The target was aspartate kinase from Bacillota.

Target sequence: MNIIERITVTEDATLISLNDSPADIRLVATIFEMIRDAGIDVDMISQSPPNGQHSSLSFTVSGDDFGGILDIVAKLRSVNPDLKISVSGGNCKISIFGEAMKGKPGVAAKVFKAAAAVNADLRMICTSETDISLLIVKADVDAVINAIRAEFA

Starting binder: GEIIYTVRMTYIYEGETKEIEFSLPSELLKRLWNPLFSKDKEKRAKAIEELIELIKEGKAKIIKAEDGFNPKPYEVKYVQIMSIKVEEEDN

The two are predicted to dock like this:
């Protein structure tokens, strides 16, 4: 039984991070309404737990949507000039899928061990019961994939 | 007003990872972004050459650069926006 059934790479991901932003679900809703109105698909989303009145929100879009994202960033900063917004490109998503991961402890630990072994620049993590997705700079992708395959060999 | 972005770009030159920080108008950054990360090596190289030309023309301004700015065109790792600074002309 193979724990990992499939590894998929999604190239050309743009990462947007709102660092130390107001921990306010209304702000999150407003941002994603603006993204929807621009016709932009969001892939990965992550938010830190609040630390006081602030948290951090990160999400990815296709590199093709960079121009639309910059327009949204400009609007957000015009209303909230103190927002600390980071936009980065040159990222790829590695998606690791397997039904056998469901309910099996230690799968994520093996994945992270593999990424650490190659000193990967890991930007974002999203998981479900059967999927682990890593946002990695493009230069590290092949090394990370090889390390993951070796760890689960 | 014109929106000016300060950008940190990481690149590889002669096997070493290097950084440059530069600023430029939003519309120029929008034009460069996708070509910088294209799967096509020629498009990436042309984008780097265009950035170099914008710097020479003073349309993009170097804020910080290690040993000048001299990348191999095919070795852009990633680009991160460090800060957003808005400069507007008063009417």
């Amino acid at each position: 039984m193979n724990i990992i059934e499939r590894i998929t790479v999604t190239e050309d991901a743009t990462l947007i991070s709102l660092n130390d932003s107001p921990a306010d679900i209304r702000l999150v809703a407003t941002i994603f309404e603006m993204i929807r109105d621009a016709g932009i698909d969001v892939d990965m989303i992550s938010q830190s737990p609040p630390n006081g009145q602030h948290s951090s929100l990160s999400f990815t879009v296709s590199g093709d949507d960079f121009g639309g994202i910059l327009d949204i960033v400009a609007k957000l900063r015009s209303v909230n000039p103190d927002l600390k917004i980071s936009v980065s490109g040159g990222n790829c998503k590695i998606s690791i899928f397997g039904e056998a991961m469901k309910g099996k402890p230690g799968v994520a630990a093996k994945v992270f061990k593999a990424a650490a072994a190659v000193n990967a620049d890991l930007r974002m993590i999203c998981t479900s019961e059967t999927d682990i997705s890593l946002l990695i700079v493009k230069a590290d992708v092949d090394a990370v994939i090889n390390a993951i395959r070796a760890e689960f060999a | 007003g014109e929106i000016i972005y300060t950008v940190r770009m990481t690149y590889i030159y002669e096997g070493e990872t290097k950084e440059i920080e530069f600023s430029l108008p939003s519309e120029l950054l929008k034009r460069l972004w996708n070509p910088l990360f294209s799967k096509d090596k020629e498009k990436r190289a042309k984008a780097i050459e265009e950035l170099i030309e914008l710097i020479k023309e003073g349309k993009a301004k170097i804020i910080k650069a290690e040993d000048g700015f001299n990348p191999k065109p095919y070795e852009v790792k990633y680009v991160q926006i460090m800060s957003i600074k808005v400069e507007e002309e008063d009417n």

All structures and statements about binding below come from computation, not from experiment.

The first mutant was F37L+V86L. Phe37, in the binder's first helix, lay against target Gly89 and Gly90, while Val86, in its fourth strand, had no stable partner. Predicted binding improved, and the mutant became the current lead. Leu37 kept both glycine contacts and added a backbone hydrogen bond to target Lys138, and Leu86 packed against target Arg77. The strand also changed register, with binder Ile84 replacing Ile81 beside target Phe66 and Val87. Either mutation could have been responsible.

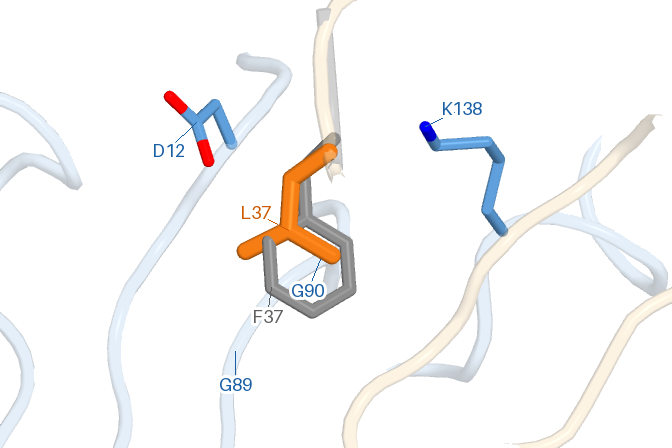
F37L near target Gly89, Gly90 and Lys138, with the old side chain gray, the new one orange and target residues blue. These views use one predicted model apiece and draw its polar contacts as dashes; the discussion ignores those that don't recur across predictions.

L29Y+I84F altered helix residue Leu29, which touched target Phe66, and strand residue Ile84, which touched target Phe66 and Val87 and shared a backbone hydrogen bond with the latter. Predicted affinity was far lower. No reliable pose emerged. Aromatic rings may have crowded this hydrophobic patch, but neither mutation could be blamed individually.

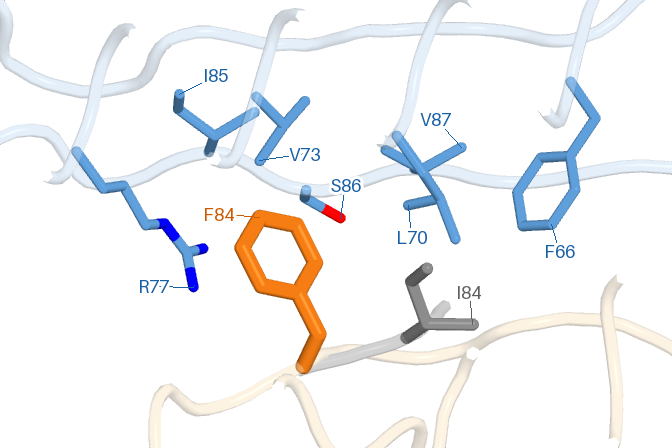
I84F, overlaid on the earlier design's pose, near target Phe66, Leu70 and Val87.

L29M+I84V changed the same two neighbors of target Phe66. The pair was predicted to be tolerated, without displacing the lead. Met29 only grazed Phe66, and Val84 kept just the backbone bond to target Val87. Flexible or small aliphatic side chains probably fitted without strain.

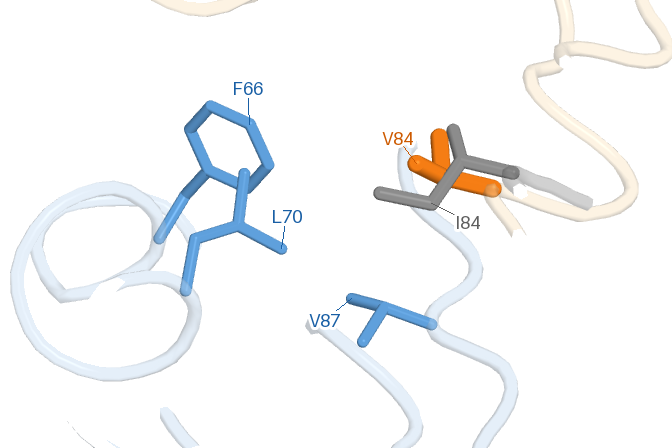
I84V beside target Phe66, Leu70 and Val87.

S26I+S83E replaced two serines that made only light contact: Ser26 in the helix with target Leu70, and Ser83 in the strand with target Ser86 and Val87. Predicted binding was unchanged, and neither mutation was kept. Ile26 now rested on target Leu70 and Glu83 on target Ser86, so extra contact did not guarantee a gain.

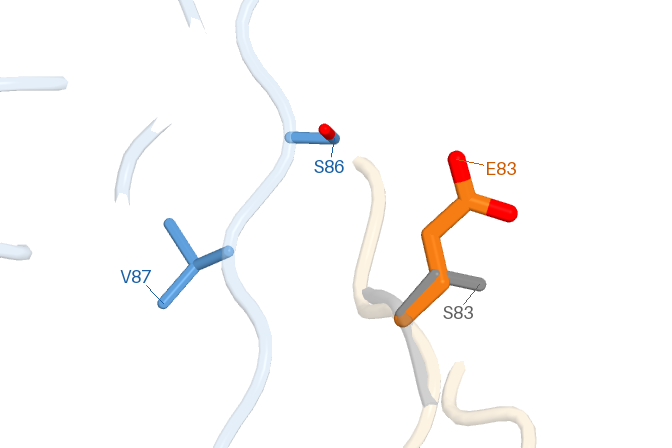
S83E next to target Ser86 and Val87.

In L29E+N34D, both sites were in the first helix, where Leu29 met target Phe66 and Asn34 hydrogen-bonded to the backbone of target Gly63. This mutant scored far below the lead and could not be placed with confidence. Burying a charge beside an aromatic ring is costly, and aspartate lacks asparagine's side-chain hydrogen-bond donor, so either change might have contributed.

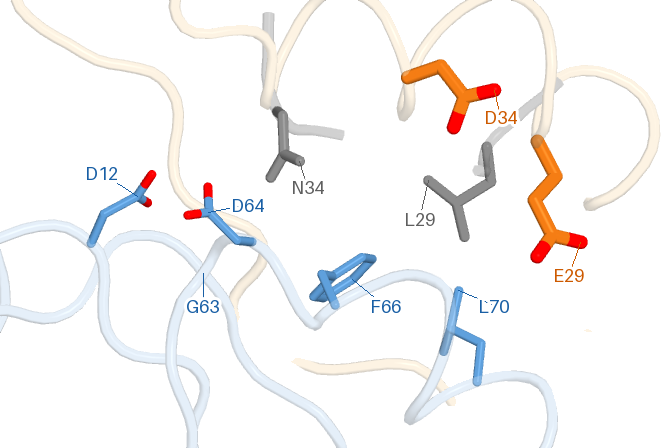
L29E+N34D near target Gly63, Asp64, Phe66 and Leu70.

I84P removed the isoleucine that packed against target Phe66 and paired with target Val87. Predicted affinity held steady, and the lead stayed. Pro84, which has no backbone NH to donate, only brushed target Ile85 and Ser86. Binder Ser83 took over the bond to Val87, which probably compensated.

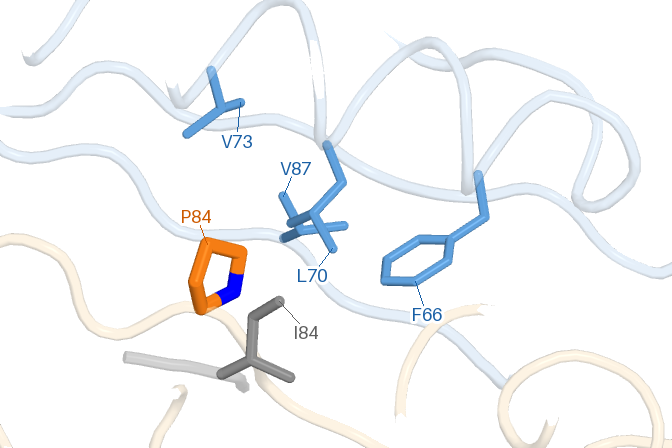
I84P with target Phe66, Leu70, Val73 and Val87.

M82F+I84V again changed the isoleucine facing target Phe66, along with Met82, which touched target Val137 and made a backbone hydrogen bond to target Ser88. The mutant scored level with the lead and was set aside. Phe82 added contact with target Arg123, while Val84 held target Val87 but lost Phe66. Small gains and losses may have canceled.

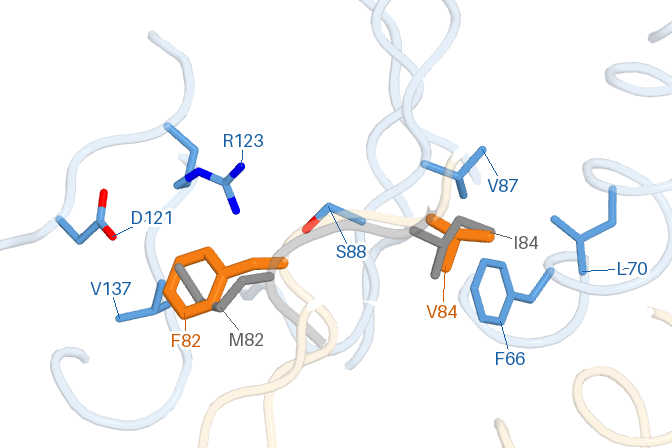
M82F+I84V among target Phe66, Val87, Ser88, Arg123 and Val137.

S83V+E89V involved Ser83, loosely touching target Ser86 and Val87, and Glu89, a binder loop residue without lasting contact. It outperformed the lead in silico and replaced it. Val83 packed against target Val87 and paired with its backbone, while Val89 stayed free. Valine's preference for strands makes S83V a plausible cause, although removing the charge at 89 may also have mattered.

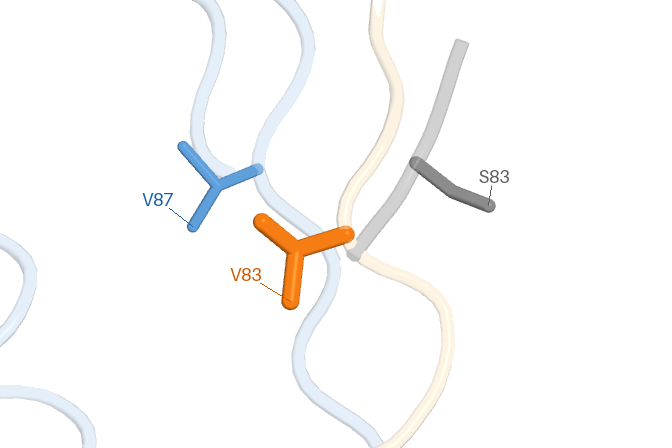
S83V beside target Val87, with the earlier binder overlaid on the mutant's pose.

I81Q changed a strand residue whose backbone paired with target Gly89. The mutation was predicted to be advantageous and was carried forward. Gln81 itself only skimmed target Gly89 and Arg123. However, binder Met82 took over the Gly89 bond, Val83 packed against target Ser88, and Ile84 gained contact with target Phe66. The benefit may have come from reseating the strand.

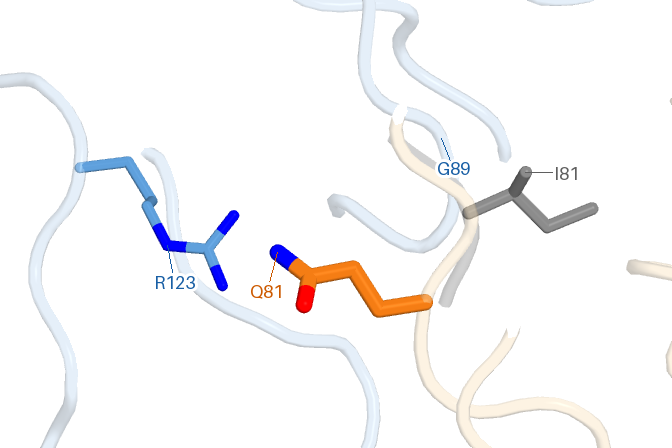
I81Q near target Gly89 and Arg123.

I84L swapped Ile84, now against target Phe66 and Val87, for its isomer. Predicted binding was reduced. Leu84 retained Val87 but lost Phe66. That loss may have mattered in this lead, but it was not a full explanation, since valine and proline had given up the same contact harmlessly in an earlier one.

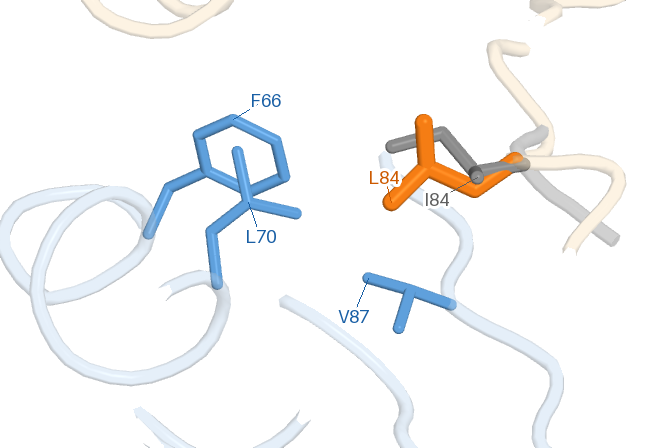
I84L facing target Phe66, Leu70 and Val87.

I20V+Q81L combined a second-strand position lacking steady target contact with Gln81, at the fringe of target Gly89 and Arg123. Predicted affinity was about the same, so the lead was retained. Val20 made no stable contact either. Leu81 reclaimed the Gly89 bond from Met82, and the packing gained with I81Q disappeared. New contacts, including binder Leu29 with target Leu70, may have offset this.

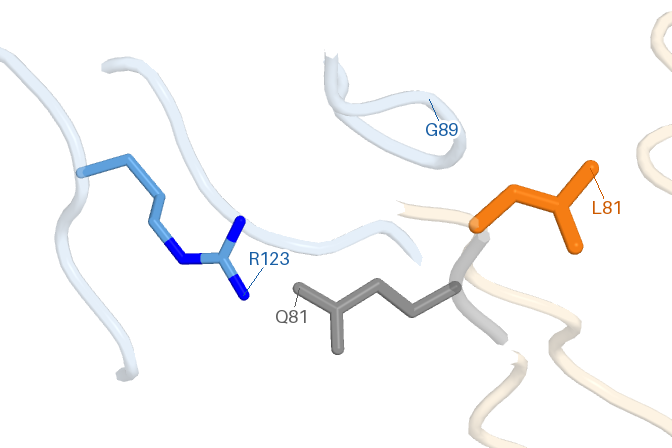
Q81L beside target Gly89 and Arg123.

Y5V shortened a tyrosine in the binder's first strand that rested on target Leu70. The mutant underperformed in silico. Val5 made no lasting contact, presumably for lack of reach, and binder Glu27 came close to target Asp71, a potentially repulsive pairing.

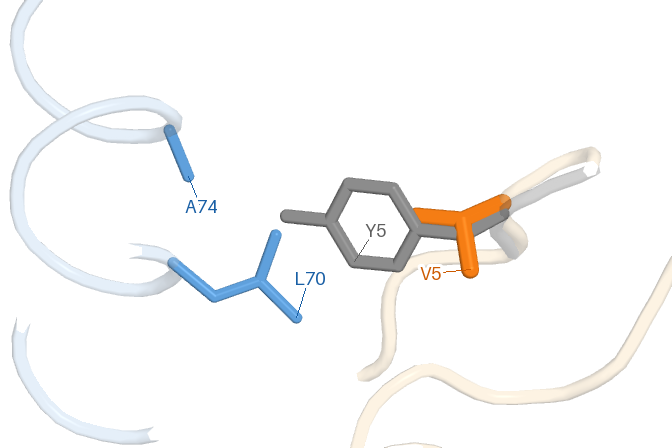
Y5V near target Leu70 and Ala74.

Q81V replaced the glutamine lightly touching target Gly89 and Arg123. It scored below the current lead. Val81 paired with Gly89, and the neighboring strand contacts gained with I81Q were lost. Leucine had lost them too without penalty, so they did not explain the result alone. Branching at the beta carbon, shared by valine and isoleucine, may have suited this position poorly.

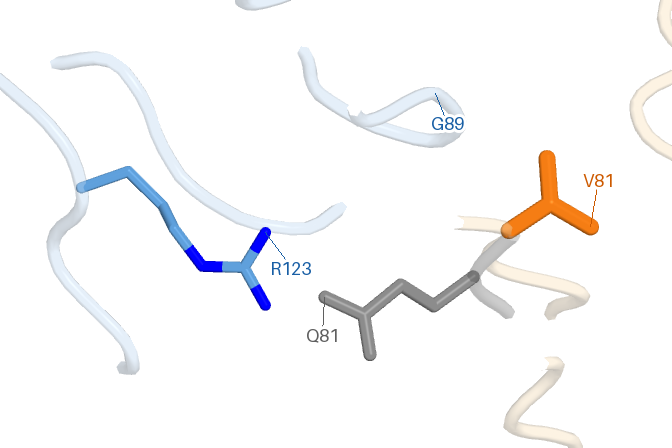
Q81V next to target Gly89 and Arg123.

W33F altered the helix tryptophan spanning target Phe66, Ser88 and Gly89. The change was predicted to be damaging. Phe33 still reached Phe66 and Gly89 but not Ser88, suggesting that the larger indole ring covered this surface better.

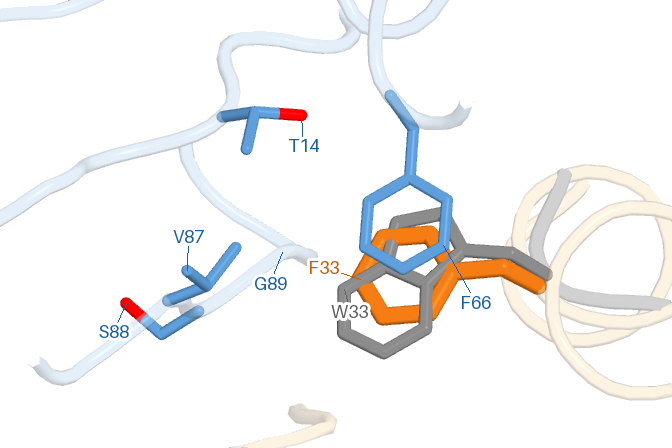
W33F among target Phe66, Val87, Ser88 and Gly89.

Q81L+M82K changed the loosely engaged Gln81 and its neighbor Met82, the backbone partner of target Gly89. No difference in binding was predicted, and the lead stood. Leu81 took the Gly89 bond, Lys82 lay along target Ser86 and Ser88, and Ile84 lost its bond to target Val87. As in the other Q81L mutant, added helix contacts may have compensated.

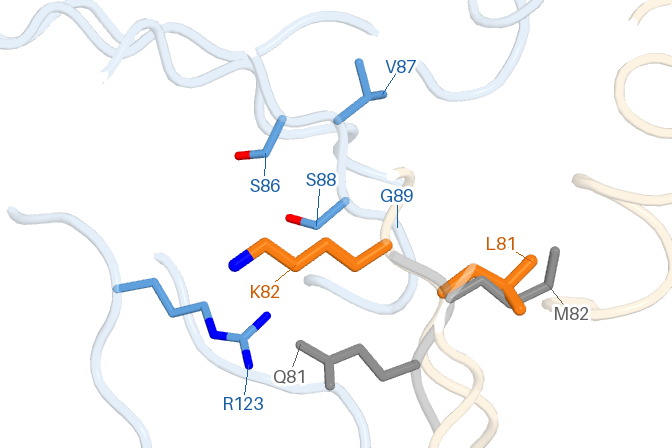
Q81L+M82K along target Ser86, Val87, Ser88 and Gly89.

Y5I+M82L replaced the tyrosine on target Leu70 and the methionine paired with target Gly89. Predicted affinity was lower. Both new residues preserved those contacts, but binder Val83 left target Ser88, and binder Glu27 again approached target Asp71. The resemblance to Y5V pointed toward the missing tyrosine, although M82L could not be excluded.

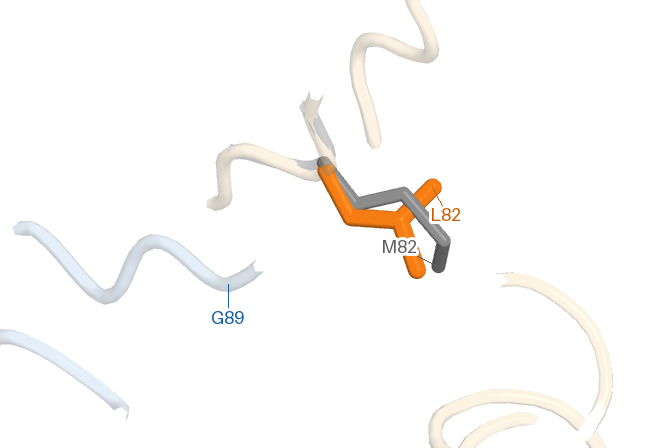
M82L beside target Gly89.

The best design overall carried F37L+I81Q+S83V+V86L+E89V. It scored far above the starting binder in silico, with a confidently modelled interface.

Final binder: GEIIYTVRMTYIYEGETKEIEFSLPSELLKRLWNPLLSKDKEKRAKAIEELIELIKEGKAKIIKAEDGFNPKPYEVKYVQQMVIKLEEVDN

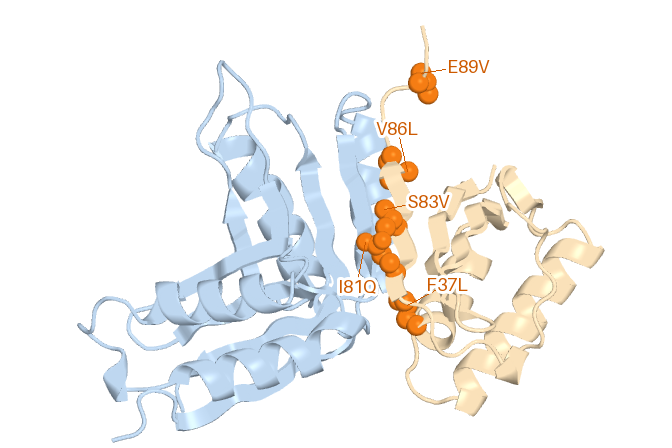
The final complex, with the target pale blue, the binder pale orange and side chains that differ from the start as orange spheres.

For this target, the predictions favored a binder that paired a strand with the backbone of target Ile85, Val87 and Gly89 while covering the hydrophobic patch at Phe66 and Leu70. The preferred cover was tyrosine at binder position 5, tryptophan at 33, and leucine or methionine at 29. Around it, binder Lys30 and Lys39 formed salt bridges with target Asp71 and Glu11, respectively, although neither was varied, and Asn34 bonded to target Gly63.

Along the binder strand, the models favored glutamine at 81, with leucine tolerated, and isoleucine at 84, while 82 accepted varied side chains in double mutants. Valine at 83 and leucines at 37 and 86 belonged to favorable pairs, so their separate contributions remained uncertain. The predictions argued against smaller side chains at 5 or 33, beta-branched ones at 81 and leucine at 84. They argued most strongly against aromatic residues at both 29 and 84, or acidic residues at both 29 and 34.